Tuning a helical minibinder against copper resistance protein C

The binder covers a patch of copper resistance protein C where short stretches of β-strand meet neighbouring loops. The strands offer a valine, histidines and a lysine, while the loops add a phenylalanine, another valine, glycines and acidic side chains. The binder, an 86-residue miniprotein, lays its first two helices across this mixed surface. All structures and binding effects described here are predicted by computation, and none has been measured.

Target sequence: MVSPARTFRYTLLVLASALTAPTVWAHAHLTHQYPAADAEVVAAPQALTLNFSEGIEPGFSGATITGPKHEGIKTRPAKRNEQDKKQLIVPLDETLKPGQYTVNWHVVSVDGHKTKGQYTFRVK

Starting binder sequence: DEELVEAFLRFLIRHKRFFSREFYREVGRRLFEGEEPSPEVLRELFRMALREIRRASRRVRRAFRRFLRRYPGEATREVLRELLSQ

Here is the predicted structure of the unmutated complex.
Amino acid sequence: MVSPARTFRYTLLVLASALTAPTVWAHAHLTHQYPAADAEVVAAPQALTLNFSEGIEPGFSGATITGPKHEGIKTRPAKRNEQDKKQLIVPLDETLKPGQYTVNWHVVSVDGHKTKGQYTFRVK
Amino acid sequence: DEELVEAFLRFLIRHKRFFSREFYREVGRRLFEGEEPSPEVLRELFRMALREIRRASRRVRRAFRRFLRRYPGEATREVLRELLSQ
Repeated sequence: MVSPARTFRYTLLVLASALTAPTVWAHAHLTHQYPAADAEVVAAPQALTLNFSEGIEPGFSGATITGPKHEGIKTRPAKRNEQDKKQLIVPLDETLKPGQYTVNWHVVSVDGHKTKGQYTFRVK
Repeated sequence: DEELVEAFLRFLIRHKRFFSREFYREVGRRLFEGEEPSPEVLRELFRMALREIRRASRRVRRAFRRFLRRYPGEATREVLRELLSQ
């Protein structure tokens, strides 16, 4: 038979978890991207695409990409896909050579919440 | 201060047609490059926003005043004083 004190503790943990639920519904989180994190692609991409869990504001959103020697890669201004307002598109303004690339992104959701992150991919 | 920054971004998003693309890029750069922005950086951004809305409707200018009053502090106090002196 479970004692009242142990039952109370389990109940508090469940209630506390429900009461402290993360505010993630208001923050845009990266759900998938092209090239994917840790992917190896044969053809150099013409653009980065980043898909988020929430609609994003393109004016405050963007990404930078650095190459294998930590060099900055030229990009055109980030834009939102107007047919999918959760997708950020970062056109590349140069051809990527073989090597590992690091993408640093930042977005602002339509509700004004900011989120940032990083991932890598490789070009063969 | 995270709350102050997000409130500022909400104000800008709600009134985005009154702000230049150049200003939007600068806000993004300063808020997301490097560490948390200092009060001095925020004050500069708020001054830039005030300049962008100088010719905006009284409604927009009142909304910015309300934002500045809602978050009293080192970054907002002087900008609010400047707004009220216009």

In the starting model, the binder's Leu9, Leu12 and Ile13 on helix 1 and Tyr24 and Val27 on helix 2 gather around the target's Phe60. The binder's Glu6 and Phe32 lie against the strands, and its Lys16 forms a salt bridge with the target's Glu57. Each mutant is made from the working design, the best sequence so far, and is compared with it.

With Arg54→Ala, the modelled interaction gets stronger. This binder loop position has no lasting contact with the target as either residue. Elsewhere, the binder's Tyr24 now rests against the target's Glu57, and its Phe32 against Phe60. The effect may be an indirect shift in how the helices sit, but the contacts do not show its cause. Ala54 enters the working design.

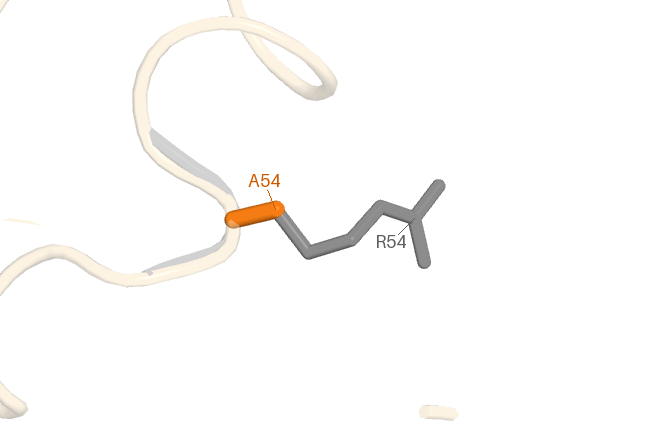
Arg54→Ala, with the old binder laid onto the new pose, the old side chain gray and the new one orange; target residues, blue in these close-ups, are too distant to appear. Throughout, dashed lines are the polar contacts of just the one model drawn; the text follows the consensus of the predictions, so the two can differ.

Glu6→Ala scores above the working design. On helix 1, the glutamate lay against the target's His113 and hydrogen-bonded to it and to the backbone of Lys114. Alanine gives up those bonds and nestles against Gly112 and His113. The binder's Leu9 also moves its contact from Lys114 to Gly112, and the backbone of its Leu31 gains a hydrogen bond to Lys114. Glycine has no side chain, so a small residue opposite it plausibly lets the helix settle closer. Ala6 is carried forward.

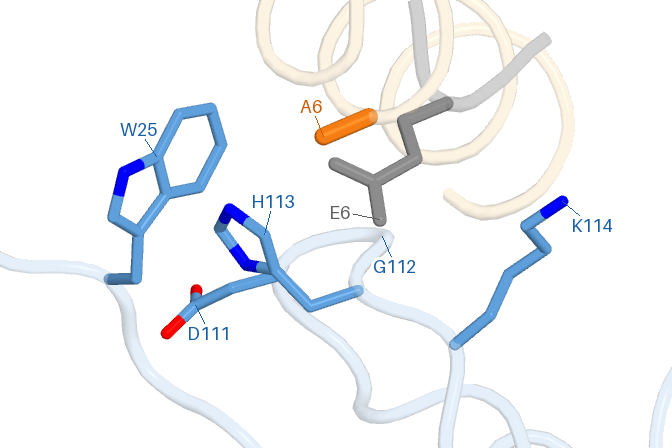
Glu6→Ala, shown with the target's Trp25, Asp111, Gly112, His113 and Lys114.

The Leu12→Trp mutant is predicted to bind far worse. Leucine at this helix 1 position presses against the target's Phe60, whereas the tryptophan mutant has no reliable bound pose. The large, rigid indole probably cannot fit among the other side chains surrounding that ring. Leu12 stays.

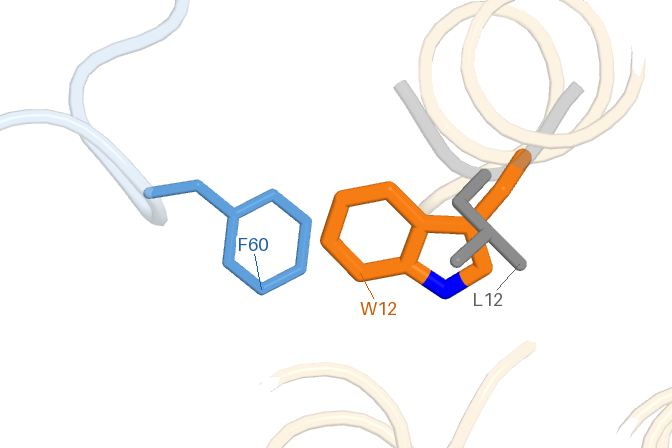
Leu12→Trp, shown with the target's Phe60.

Glu36→Ala leaves the predicted binding about the same. Neither residue at this binder loop position keeps in touch with the target, so the acidic group appears to contribute little. The working design retains Glu36.

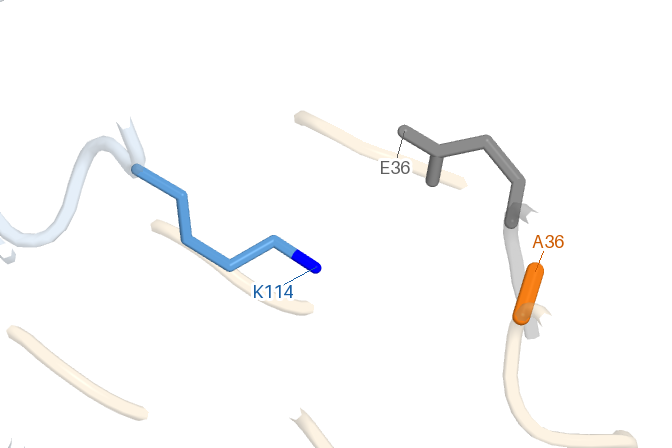
Glu36→Ala, shown with the target's Lys114.

For Leu9→Lys, the modelled interaction gets much weaker. The leucine reaches from helix 1 to the target's Phe60, Val108 and Gly112, linking loop and strands. With lysine, no convincing complex emerges. A likely reason is that a charged group pays heavily for leaving water, and this nonpolar spot offers nothing to compensate. Leu9 is kept.

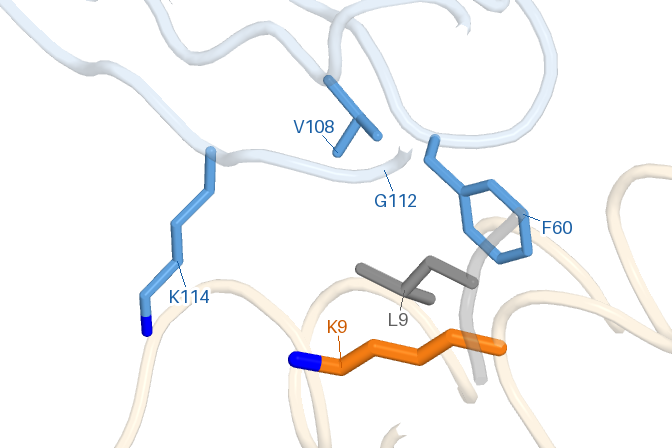
Leu9→Lys, shown with the target's Phe60, Val108, Gly112 and Lys114.

Phe32→Lys scores far below the working design. The phenylalanine, on helix 2, lies against the target's Phe60, Val108 and Lys114, while the lysine mutant cannot be placed on the target with confidence. A long, positively charged side chain may be ill suited to a spot flanked by nonpolar groups and the target's own lysine. The mutation is dropped.

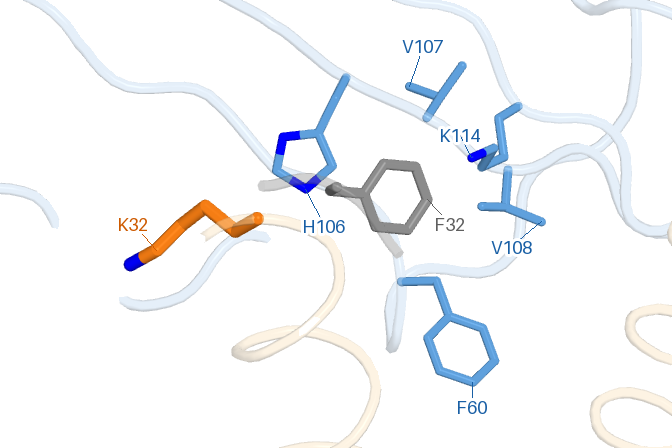
Phe32→Lys laid onto the earlier design's pose, with the target's Phe60, His106, Val107, Val108 and Lys114.

Tyr24→Leu makes little difference to the modelled interaction. The tyrosine on helix 2 covers the target's Gly59 and Phe60, but leucine only grazes Phe60. Meanwhile the binder's Leu9 regains contact with Lys114, and its Lys16 no longer leans on Glu57. A smaller hydrophobic residue seems tolerable here, though it brings no advantage, and Tyr24 remains.

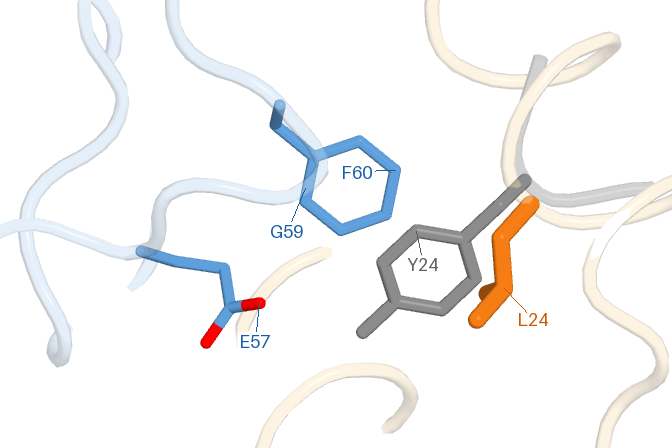
Tyr24→Leu, shown with the target's Glu57, Gly59 and Phe60.

Ile13→Val is predicted to bind worse. From helix 1, isoleucine touches the target's Glu57, Phe60 and Val110. Valine, shorter by one carbon, keeps Glu57 and Phe60 but falls short of Val110, and the binder's Lys16 loses its contact and salt bridge with Glu57. The extra reach of isoleucine probably helps fill the space between these target loops, so Ile13 stays.

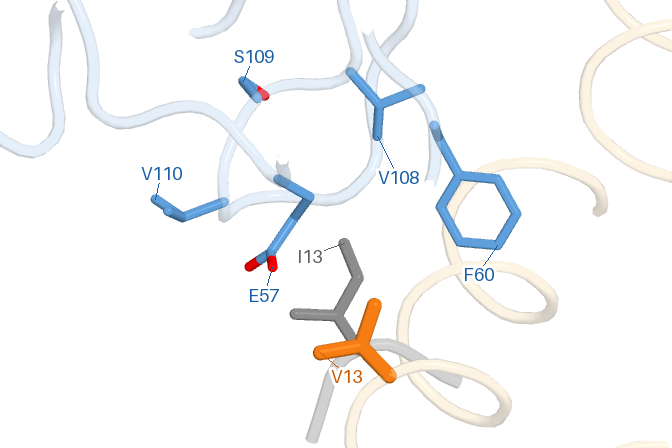
Ile13→Val, shown with the target's Glu57, Phe60, Val108, Ser109 and Val110.

With Leu12→His, the mutant scores far below the working design. Leucine's contact with the target's Phe60 gives way to a model with no dependable binding pose. Histidine is smaller than tryptophan, so bulk alone is unlikely to explain both results. Each has a flat, rigid ring with polar nitrogen, which may be a poor substitute for a branched hydrocarbon here. The leucine is retained.

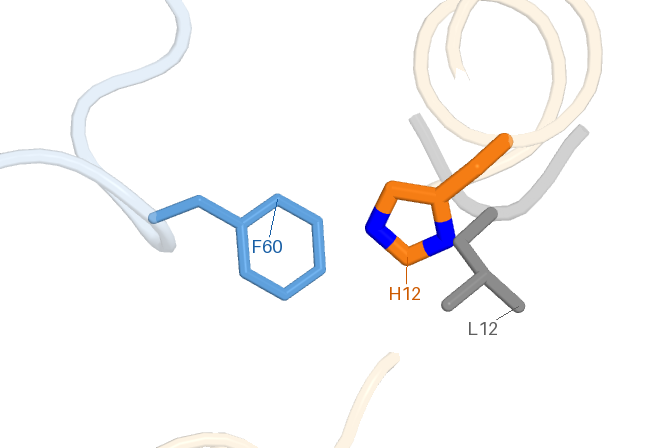
Leu12→His laid onto the earlier design's pose, with the target's Phe60.

Glu36→Met scores about level with the working design. Despite its long, flexible, nonpolar side chain, methionine finds no stable hold on the target from this binder loop. Together with the alanine result, this suggests that the position has little bearing on the interface. The mutation is not adopted.

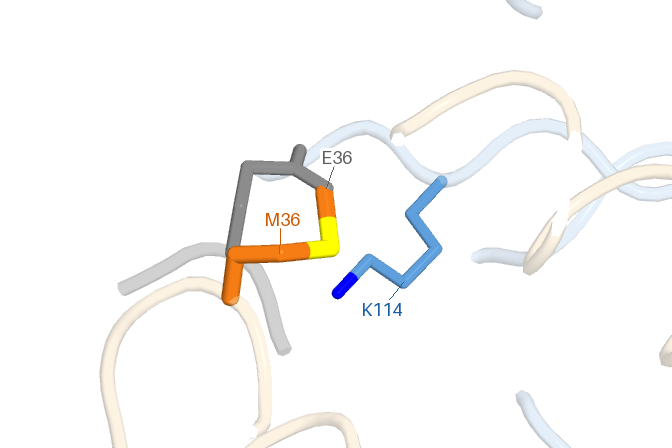
Glu36→Met, shown with the target's Lys114.

After Lys16→Arg, predicted binding is essentially unchanged. The lysine on helix 1 lies against the target's Glu57 and forms a salt bridge with it. Arginine keeps the charge but makes no persistent contact, while the binder's Leu9 picks up Lys114. The salt bridge thus looks dispensable, as is common where water competes for charged groups. Lys16 remains in place.

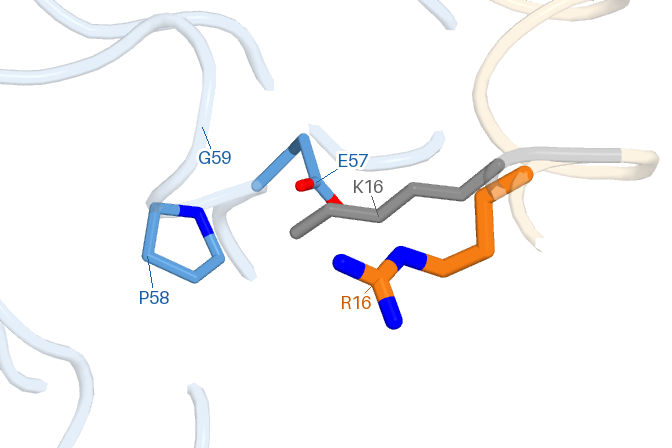
Lys16→Arg, shown with the target's Glu57, Pro58 and Gly59.

Leu12→Phe makes the modelled interaction much weaker. The new ring still touches the target's Phe60, but its binder neighbours suffer: Leu9 loses Val108, and Ile13 loses Phe60 and Val110. Phenylalanine is wholly nonpolar, so shape is the likelier problem shared by all the rings tried here. A ring at position 12 may prop helix 1 away from the surface. Leu12 again stays.

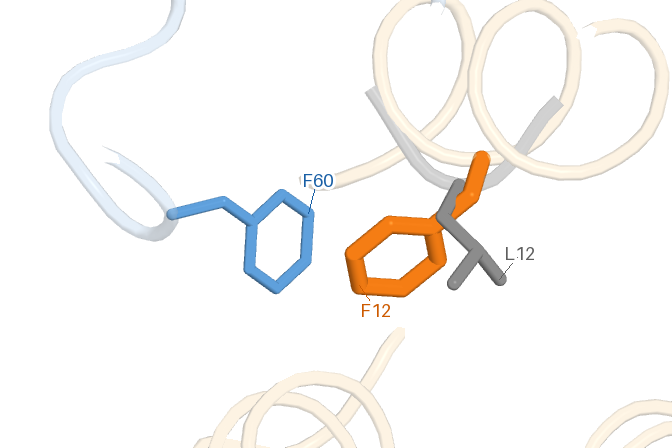
Leu12→Phe, shown with the target's Phe60.

The Glu2→Gln mutant is predicted to bind about as well as the working design. Near the start of helix 1, glutamate hydrogen-bonds to the target's His27, while the neutral glutamine has no regular partner. This peripheral bond appears to be worth little, and the working design keeps Glu2.

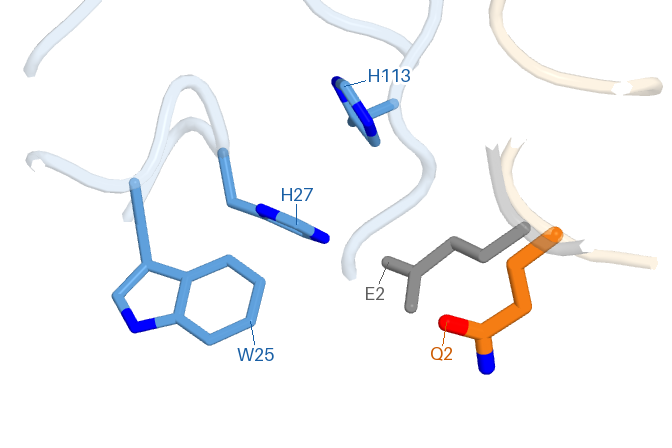
Glu2→Gln, shown with the target's Trp25, His27 and His113.

With Phe32→Asn, the design is predicted to bind better. The ring's contacts with the target's Phe60, Val108 and Lys114 disappear, and asparagine instead sits against His106 and hydrogen-bonds to it. The binder's Lys16 also stops leaning on Glu57. This helix 2 position evidently does not require a hydrophobic residue. A short, neutral amide can pair with the histidine, plausibly without the length and charge that count against lysine. Asn32 joins the working design.

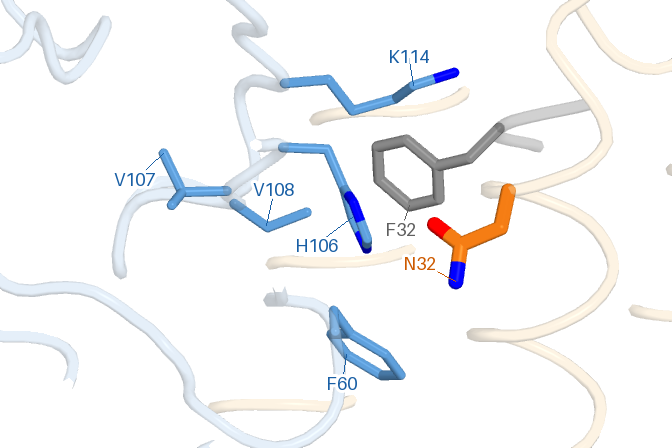
Phe32→Asn, shown with the target's Phe60, His106, Val107, Val108 and Lys114.

Tyr24→Gln scores below the working design. In the design carrying Asn32, the tyrosine hydrogen-bonds to the target's Glu57 and lies across Glu57, Gly59 and Phe60. Glutamine keeps only the Phe60 contact. Since leucine was tolerated despite touching little, hydrophobic character may matter here, although the two mutants were made from different working designs. Tyr24 is kept.

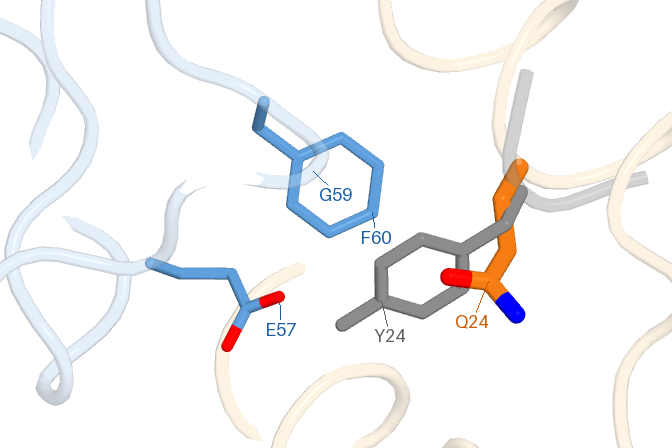
Tyr24→Gln, shown with the target's Glu57, Gly59 and Phe60.

Pro37→Val leaves the modelled interaction much as it was. Proline in this binder loop makes no sustained contact, and valine merely brushes the target's Lys114. So light a touch seems to add little, and Pro37 stays.

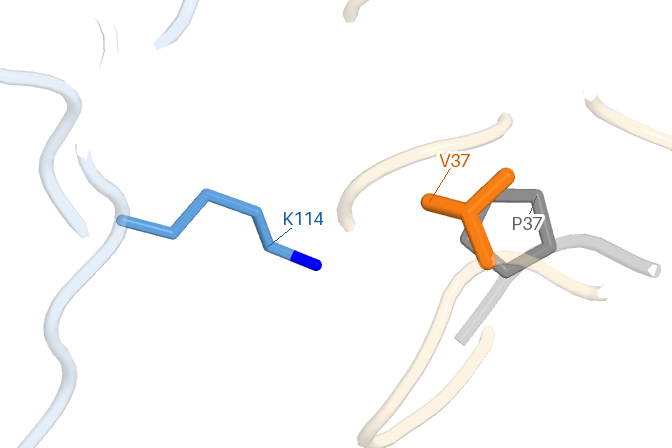
Pro37→Val, shown with the target's Lys114.

The best design overall is Glu6→Ala/Phe32→Asn/Arg54→Ala. It is predicted to bind far better than the starting sequence, and its interface is modelled with confidence.

Final binder sequence: DEELVAAFLRFLIRHKRFFSREFYREVGRRLNEGEEPSPEVLRELFRMALREIARASRRVRRAFRRFLRRYPGEATREVLRELLSQ

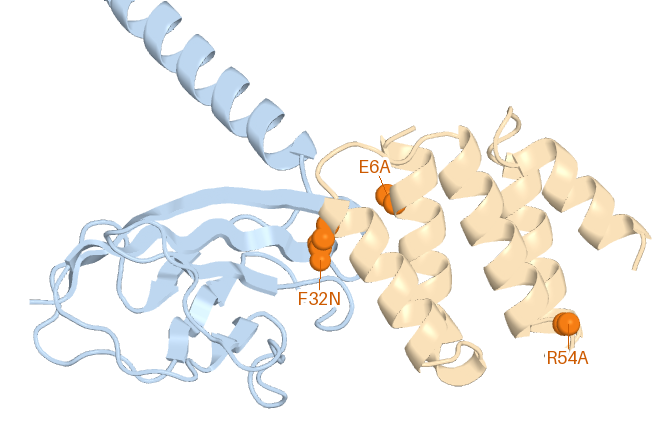
The whole final complex, with the target pale blue, the binder pale orange and the side chains of Ala6, Asn32 and Ala54 as orange spheres.

Against this target, the predictions favor a closely fitted hydrophobic cluster around its Phe60. On the binder, that means leucine at 9 reaching the target's Val108 and Gly112, leucine at 12, and isoleucine at 13 extending to Val110. Tyr24 and Val27 complete the cluster, though position 24 also tolerates leucine. Along the strands, the models prefer compact side chains: alanine at 6 against the target's Gly112 and His113, and asparagine at 32 bonding to His106. Alanine at 54 is also favored, for reasons the contacts leave open.

The changes to avoid, on these predictions, are rings at binder position 12, lysine at 9 or 32, shortening Ile13 to valine, and glutamine at 24. The polar contacts of the binder's Glu2 and Lys16 appear optional, and the substitutions tried at loop positions 36 and 37 offer no computed gain.